A tyrosine on a surface loop is the landmark of this site, with charged side chains and short stretches of helix around it. It belongs to our target, a Stage 0 sporulation protein A homolog from Peptococcaceae, possibly just one domain of the protein.

Here is the target: MARIAIVEDFPAIRELYKYALEPMQAVIQDYPTGSEAIKQLPDFGPDLLILDHRLPDMTGNAIIEHLPQIQSIPIIVISGYLDPEILPRYESLGVSKILAKPIDLALLLEQVSQLLNSAAPS

And here is the antibody Fv we start from: VH: QVQLQQSAAELARPGASVKMSCKASGYTFTDYMIHWVKQRPGQGLEWIGYINPDLGITEYNQNFKDKTTLTADKSSSTAYMQLNSLTSEDSAVYYCARRSDSGALDYWGQGTLVTVSA VL: DIVLTQSPASLAVSLGQRATISCRASESLSEGGSSYMNWFQQTPGQPPKLLIYGASKLASGVPARFSGSGSGTDFSLNIHPMEEDDTAMYFCQQDMSYPWTFGGGTKLEIK

Computed backbone of the complex, before any changes:
Amino acid sequence: MARIAIVEDFPAIRELYKYALEPMQAVIQDYPTGSEAIKQLPDFGPDLLILDHRLPDMTGNAIIEHLPQIQSIPIIVISGYLDPEILPRYESLGVSKILAKPIDLALLLEQVSQLLNSAAPS
Amino acid sequence: QVQLQQSAAELARPGASVKMSCKASGYTFTDYMIHWVKQRPGQGLEWIGYINPDLGITEYNQNFKDKTTLTADKSSSTAYMQLNSLTSEDSAVYYCARRSDSGALDYWGQGTLVTVSA
Amino acid sequence: DIVLTQSPASLAVSLGQRATISCRASESLSEGGSSYMNWFQQTPGQPPKLLIYGASKLASGVPARFSGSGSGTDFSLNIHPMEEDDTAMYFCQQDMSYPWTFGGGTKLEIK
Repeated sequence: MARIAIVEDFPAIRELYKYALEPMQAVIQDYPTGSEAIKQLPDFGPDLLILDHRLPDMTGNAIIEHLPQIQSIPIIVISGYLDPEILPRYESLGVSKILAKPIDLALLLEQVSQLLNSAAPS
Repeated sequence: QVQLQQSAAELARPGASVKMSCKASGYTFTDYMIHWVKQRPGQGLEWIGYINPDLGITEYNQNFKDKTTLTADKSSSTAYMQLNSLTSEDSAVYYCARRSDSGALDYWGQGTLVTVSA
Repeated sequence: DIVLTQSPASLAVSLGQRATISCRASESLSEGGSSYMNWFQQTPGQPPKLLIYGASKLASGVPARFSGSGSGTDFSLNIHPMEEDDTAMYFCQQDMSYPWTFGGGTKLEIK
């Protein structure tokens, strides 16, 4: 059973992603801030991370940089605008996909499913 | 009342370092980021970086990455900025400001003047 | 970096009249119905004071004669009616992406 982490500050969006991912039958944990994610992700042990670039207390790249072990799993970054300097930074951190807002939920499910199959989730 | 009280003006020589403080009161220090802004006379405002005081996570403007170090002390509710290898270009007023729940910088310190002269 | 271009650099307005300051961004500052544009006032010897956030939202304690508008790349600050205490520098600022950037400023004074 796959373990999926979601970092997103708007409650309605977190619920929307969980609904969209229901067919995965995964264990899903969500976090409203970067600080909460950094504190709790190691204990959760996700197989895939969905990460909003814009968070109330940091940008999404800071989570990955602060937790280098997370670079070994598939990471989907969700963003509307990324400064050109940040795209190479996410690429160097091993991010699997960057998806644009507004999110196509069917595309999100497709990308999550593909990445978990390729990574041979435990 | 949210207040950010900054340390006194600094007079320094080229090549030296200075460390200034920004003491927060009237709110929970670790709940809000502290941003730092430089203002040279006649050159407007330039964003330096921020610190998340709960985890010590920082982000810097690339122009200041090798110039500055941002730190925070939770026990004293104080953020610090150190400027290294001072030149005349570093002569400015330096502000700390809190990022509010709205996302904007709604509370500012009074500024710390740094003057670098031979 | 997102460049903000303010115009005019200097503006003189008669008491009671309307002052309009423009700010144009090199990239869109609008995303998902939100705009990431703020306006600050600065009088000499004082820190910047937040006037407007989110392009159009009035900050706490700011008089209703200040208003902000715009979206995408084009934003304006309006002051109507102009009062003596409004003589100051005005800066636009984007918080869309790091590094955060400011406009070059507009000096507003009584004509």

Every structure and outcome you will meet comes from computer prediction, and none from measurement. Numbering is sequential along each chain. Binder residues are labelled heavy or light, and all others belong to the target.

At the outset, the heavy chain lies across Ser35, Ile38, Lys39, Asp57 and Met58 and reaches Arg89. The light chain gathers around that tyrosine, Tyr81, and around Arg54. Each trial is built on the best design so far, the current lead, and compared with it.

The first trial is heavy M33V, in CDR-H1, where the methionine rests against Asp57. Predicted affinity falls sharply, and we keep the starting design. The variant has no reliable binding pose. Valine is shorter and less flexible, but the contacts don't tell us why that should matter so much here.

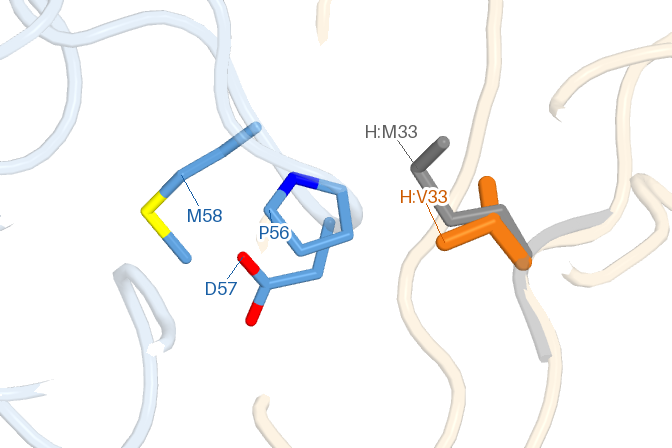
Heavy M33V is overlaid on the earlier pose near Pro56, Asp57 and Met58, with the old side chain gray, the new one orange and the target's residues blue. Here and below, any dashes link polar atoms that lie close in one sampled model; a bond that most other predictions lack is treated as absent in the text.

The second trial combines heavy D54P, light Y36W and light D95L. Heavy Asp54 forms a salt bridge with Lys39, light Tyr36 lies against Arg54, and light Asp95 hydrogen bonds to Arg54 through its own backbone. The predicted effect is strongly negative, so the set is dropped. No dependable pose emerges. Removing two acids near basic target residues could be costly, but we can't single out a change.

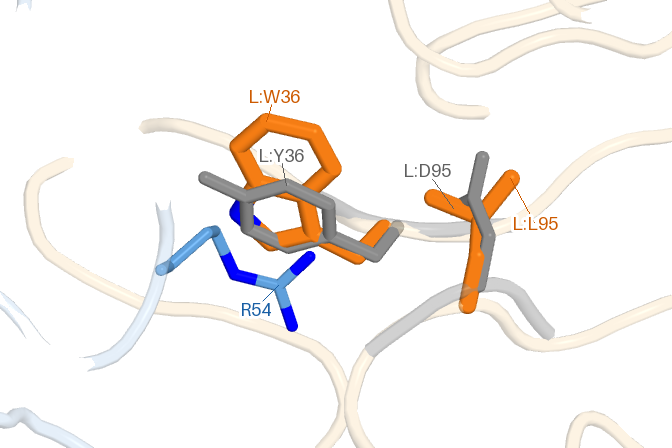
Light Y36W and D95L are overlaid on the earlier pose beside Arg54.

Now take light E31H, in CDR-L1. The glutamate touches Gly80, hydrogen bonds to the backbone of Tyr81 and pairs with Lys101. This change is expected to reduce affinity greatly, and we leave it behind. The variant finds no convincing placement, perhaps because histidine offers the lysine no negative charge.

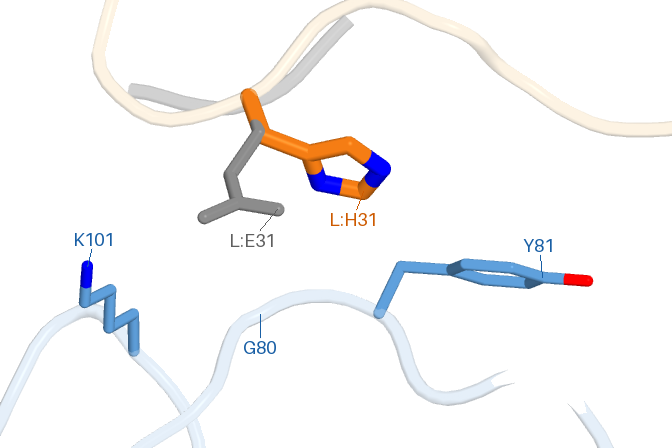
Light E31H is overlaid on the earlier pose near Gly80, Tyr81 and Lys101.

The fourth trial, light E31S, replaces that same glutamate and its Lys101 salt bridge with a small polar side chain. The modelled interface deteriorates badly, so the glutamate stays. Again the pose is uncertain. With both a ring and a small hydroxyl faring poorly, the missing charge looks a likelier cause than crowding.

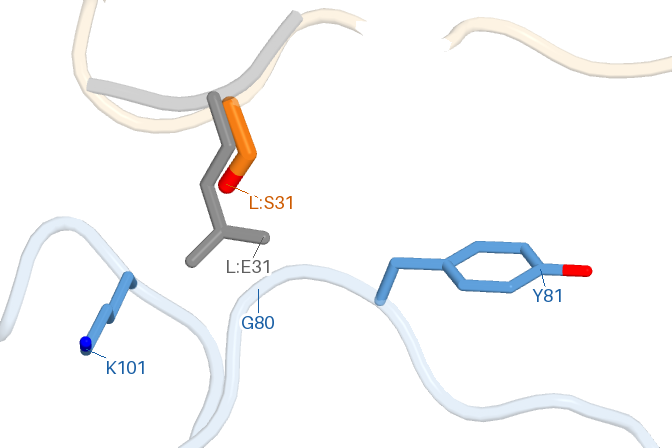
Light E31S is overlaid on the earlier pose beside Gly80, Tyr81 and Lys101.

We move to CDR-L3 for light M96Y. The methionine lies against Tyr81, and its backbone hydrogen bonds to Arg54. Predicted affinity rises, and this becomes the current lead. The tyrosine keeps the Tyr81 contact, though the backbone bond goes and light Glu31 leaves Gly80. Meanwhile heavy Tyr50 gains contact with Met58 and a hydrogen bond to the Thr59 backbone, and heavy Gln62 meets Glu85. The benefit may come from ring meeting ring, or from the heavy chain settling differently.

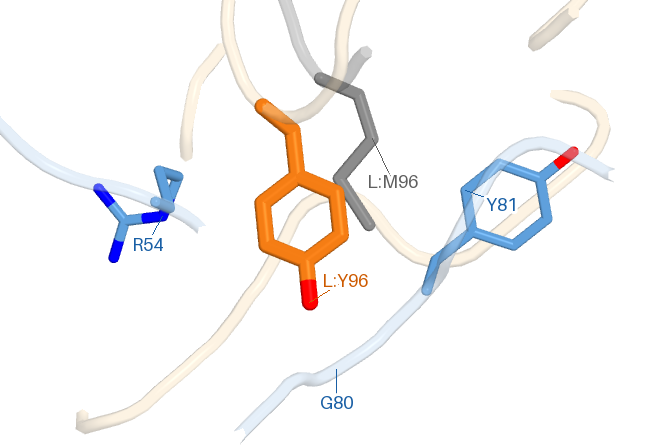
Light M96Y is shown with Arg54, Gly80 and Tyr81.

The sixth trial brings together heavy D54S, light Y96T and light P99I. The aspartate pairs with Lys39, the tyrosine leans on Tyr81, and the proline only grazes Asp83. The predicted effect is negative and large, and none of the three is kept. There is no trustworthy pose to inspect. A lost charge, a smaller packing surface and a looser loop are all plausible causes.

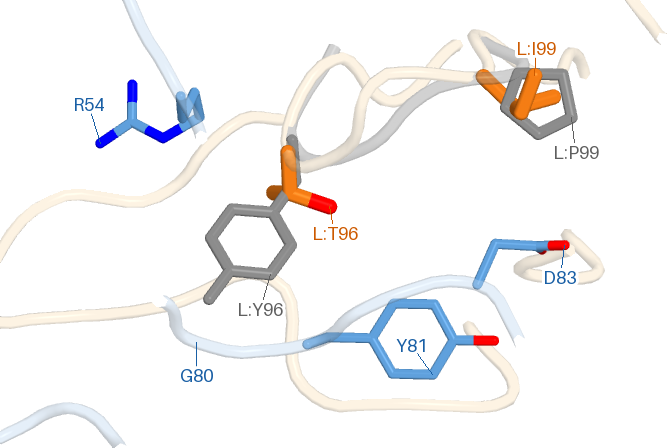
Light Y96T and P99I are overlaid on the earlier pose near Arg54, Tyr81 and Asp83.

Next come light E27I and Y98H. The glutamate, in CDR-L1, sits against Tyr81, and the tyrosine, in CDR-L3, against Thr59. The modelled interface improves, and both enter the current lead. Each new residue keeps its predecessor's partner. Heavy Tyr50 switches its hydrogen bond to the Asp57 backbone, heavy Leu55 reaches Lys39 and heavy Ile57 reaches Ile38. Heavy Glu59 loses its salt bridge to Arg89, and light Glu31 no longer presses on Lys101. Isoleucine may suit an aromatic neighbour better than an acid does, but neither change is tested alone.

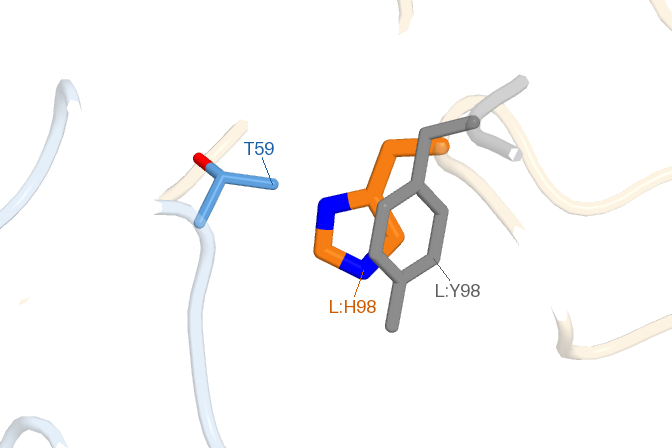
Light Y98H is shown beside Thr59.

The eighth trial puts heavy M33V into this newer background, where the methionine still touches Asp57. Predicted affinity falls steeply, and the current lead stands. As in the first trial, no reliable pose appears to offer an explanation.

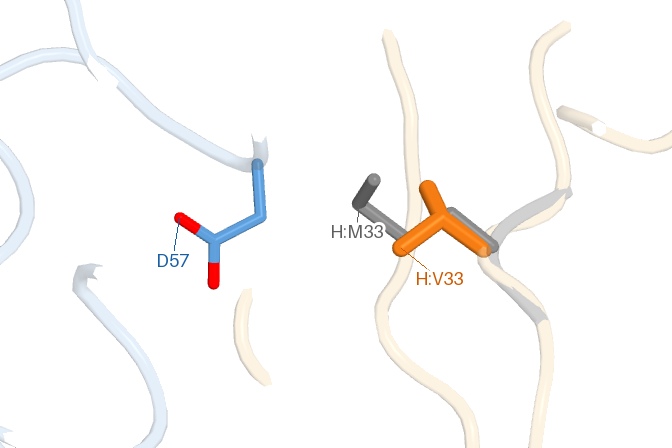
Heavy M33V is overlaid on the earlier pose beside Asp57.

In the ninth trial, three neighbours move together: light Y96M, S97G and H98L. Light Tyr96 touches Arg54 and Tyr81, light Ser97 touches Tyr81, and light His98 touches Thr59. The trio is expected to enhance affinity, and we carry it forward. The methionine meets Tyr81 and restores the backbone bond to Arg54, the glycine just brushes Tyr81, and the leucine lies on Thr59.

Heavy Tyr50 returns to the Thr59 backbone, heavy Asn52 bonds to the Asp57 backbone and heavy Glu59 bonds to Asn61, while the recent heavy-chain contacts with Lys39 and Ile38 go. Glycine might let the loop settle more comfortably, though the credit is shared. Notice that an earlier favorable change has just been undone, so a residue's value may depend on its neighbours.

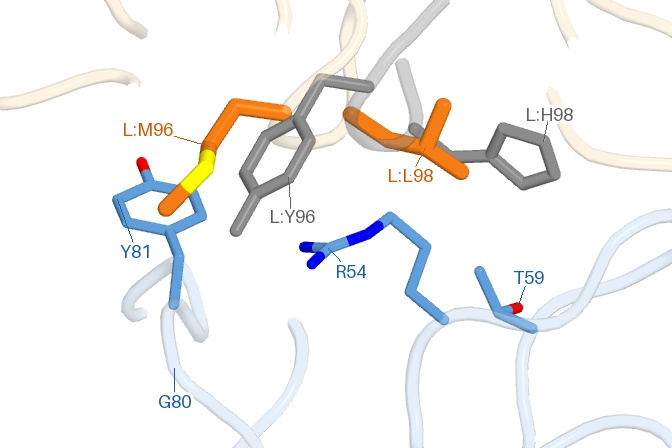
Light Y96M and H98L are shown with Arg54, Thr59 and Tyr81.

The tenth trial is heavy Y50P, E59Q and R99K. The tyrosine holds Met58 and the Thr59 backbone. The glutamate bonds to Asn61 and again pairs with Arg89, though it sits near the like-charged Glu65. The arginine, in CDR-H3, bonds to the Pro56 backbone. The modelled interface deteriorates severely, and the set is discarded.

The lysine preserves the Pro56 bond, and the glutamine turns to Met58 and Thr59, but the proline makes no consistent contact. Hydrogen bonds from heavy Asn52 to the Asp57 backbone and from light Tyr36 to Arg54 disappear, as does heavy Gln62's packing against Glu85. Giving up an aromatic ring and a salt bridge together probably accounts for much of the loss.

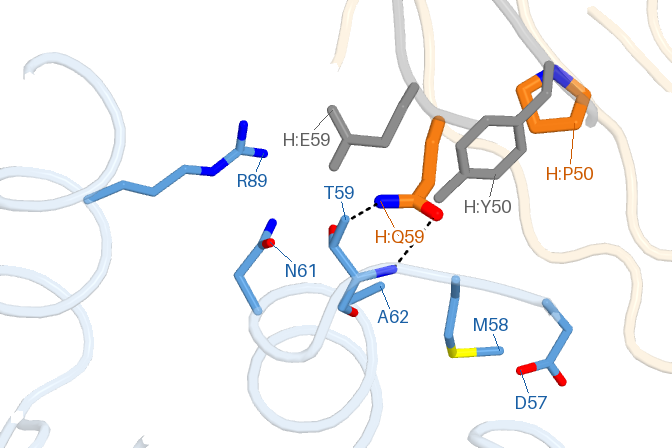
Heavy E59Q and Y50P are shown with Met58, Thr59, Asn61 and Arg89.

Consider light P99S by itself, at the CDR-L3 proline that skims Asp83. The predicted effect is heavily negative, so proline remains. The variant has no well-defined pose. So slight a contact can hardly explain that, and I would infer that the rigid ring shapes the loop, which also fits the sixth trial.

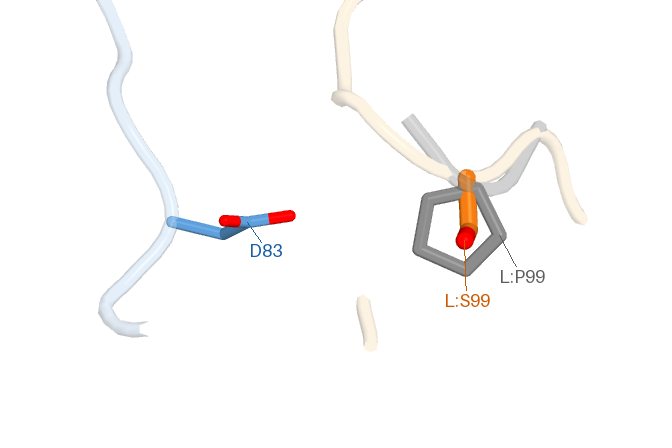
Light P99S is overlaid on the earlier pose near Asp83.

The twelfth trial joins heavy L55F with light E31D and G97L. The leucine nestles against Ser35 and Ile38, the glutamate now bridges both Arg54 and Lys101, and the glycine is at the edge of Tyr81. Together they are expected to reduce affinity drastically, and we keep none. No credible pose results. Aspartate retains the charge with less reach, and the other two add bulk, so any could be responsible.

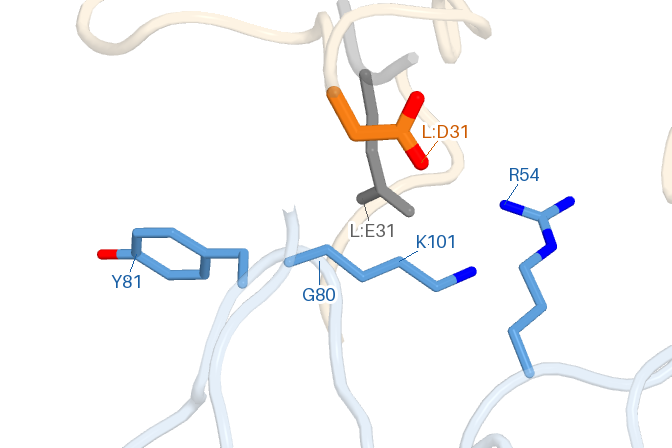
Light E31D is shown with Arg54, Tyr81 and Lys101.

The thirteenth trial applies heavy M33V to the current lead, whose methionine still rests on Asp57. Predicted affinity rises, and valine is adopted. It touches Asp57 just as methionine did, with no other contacts gained or lost, so the contacts leave the reversal unexplained. The CDR-L3 changes made since the eighth trial may have steadied the complex enough to accommodate it.

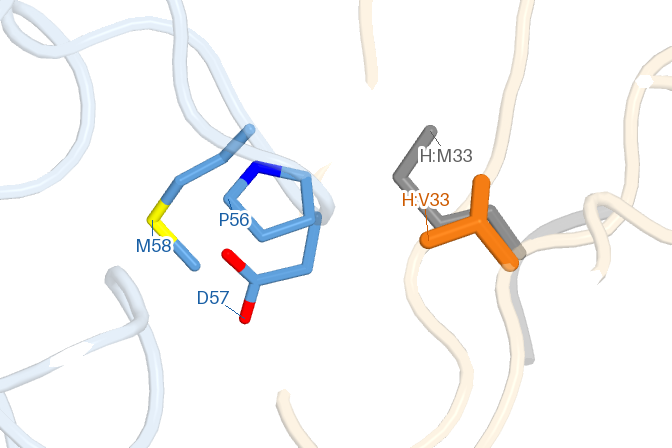
Heavy M33V is shown beside Pro56, Asp57 and Met58.

Now we take light G97L alone, at the glycine that brushes Tyr81. The modelled interface deteriorates markedly, and glycine stays. Leucine does make fuller contact with Tyr81, but the binder shifts, parting heavy Gln62 from Glu85 and heavy Asn52 from the Asp57 backbone. Extra bulk here seems to disturb the seating of the other chain.

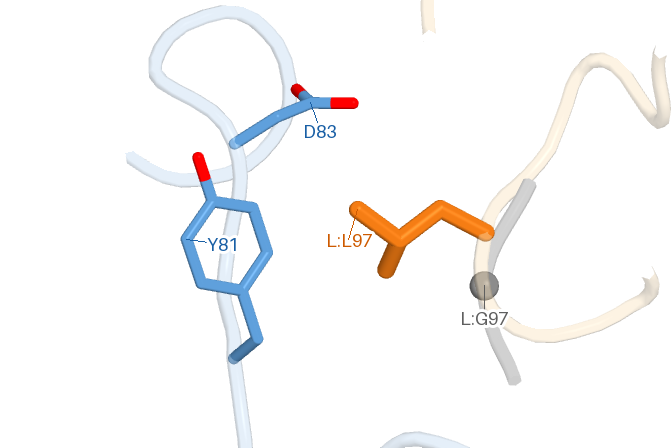
Light G97L is shown with Tyr81 and Asp83.

The fifteenth trial is heavy I57N, in CDR-H2, where the isoleucine lies against Met58 and Ala62. Predicted affinity falls a long way, and the current lead is unchanged. The pose becomes unreliable, probably because a polar amide is a poor partner for two hydrophobic side chains.

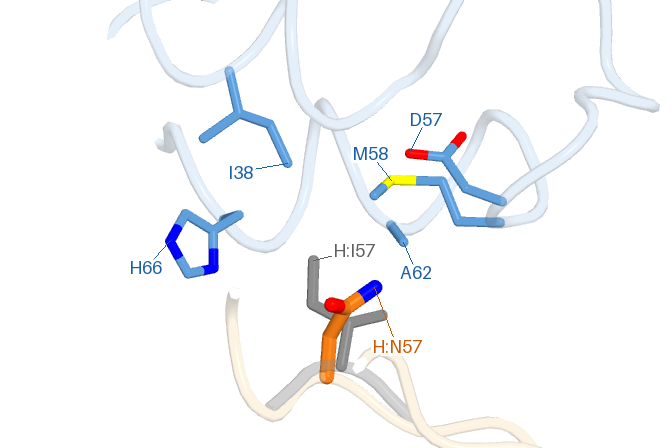
Heavy I57N is overlaid on the earlier pose near Met58, Ala62 and His66.

With light G97I, a side chain branched close to the backbone replaces the glycine beside Tyr81. The predicted effect is sharply negative, and the change is dropped. Isoleucine meets Tyr81, but the binder moves, light Ile2 loses that same ring, and heavy Gln62 lets go of Glu85. Serine was tolerated in earlier designs, whereas leucine and isoleucine both displace this one, suggesting limited room.

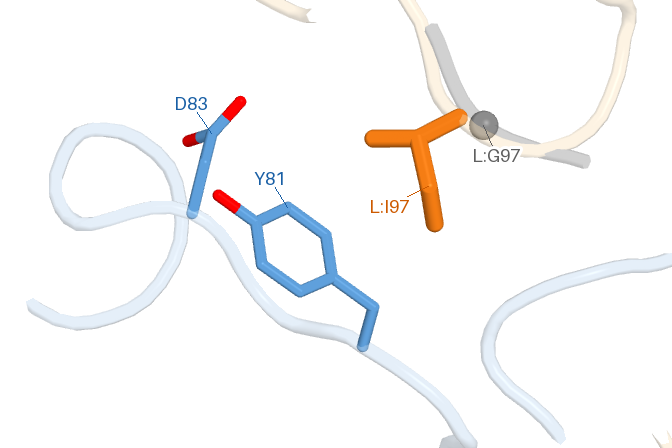
Light G97I is shown with Tyr81 and Asp83.

The best design overall is therefore the one from the thirteenth trial: VH: QVQLQQSAAELARPGASVKMSCKASGYTFTDYVIHWVKQRPGQGLEWIGYINPDLGITEYNQNFKDKTTLTADKSSSTAYMQLNSLTSEDSAVYYCARRSDSGALDYWGQGTLVTVSA VL: DIVLTQSPASLAVSLGQRATISCRASISLSEGGSSYMNWFQQTPGQPPKLLIYGASKLASGVPARFSGSGSGTDFSLNIHPMEEDDTAMYFCQQDMGLPWTFGGGTKLEIK

It carries heavy M33V and light E27I, S97G and Y98L. Its modelled interface is confident, and its predicted binding is far better than that of the starting design.

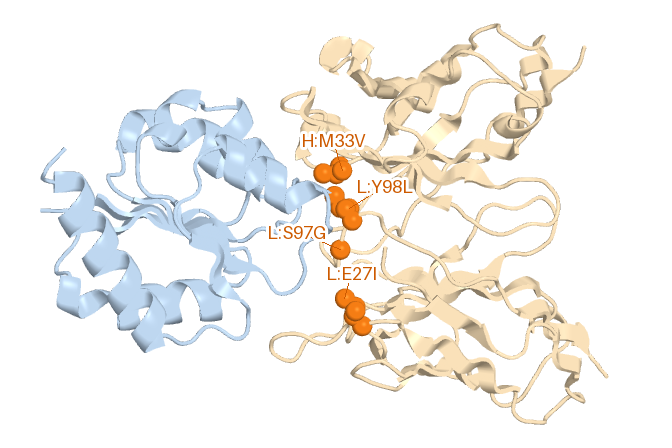
The whole final complex has the target in pale blue, the binder in pale orange and the side chains that differ from the start as orange spheres.

So what does this target want? Around Tyr81, the predictions favor hydrophobic company from light Ile2, Ile27 and Met96, with tyrosine also workable at light 96. They favor a small residue at light 97, proline at light 99, and glutamate at light 31 to meet Arg54 and Lys101. Light Tyr36 also engages Arg54, and light Leu98 covers Thr59.

On the heavy chain, they favor hydrophobic Ile57 against Met58 and Ala62, and valine at heavy 33 only alongside the revised CDR-L3. The best model also keeps heavy Leu55 against Ile38, heavy Asp54 and Glu59 opposite Lys39 and Arg89, and hydrogen bonds from heavy Tyr50, Asn52, Gln62 and Arg99, though none of these was tested alone. The predictions argue against removing the charge at light 31, adding bulk at light 97, replacing the proline at light 99, or putting a polar side chain at heavy 57.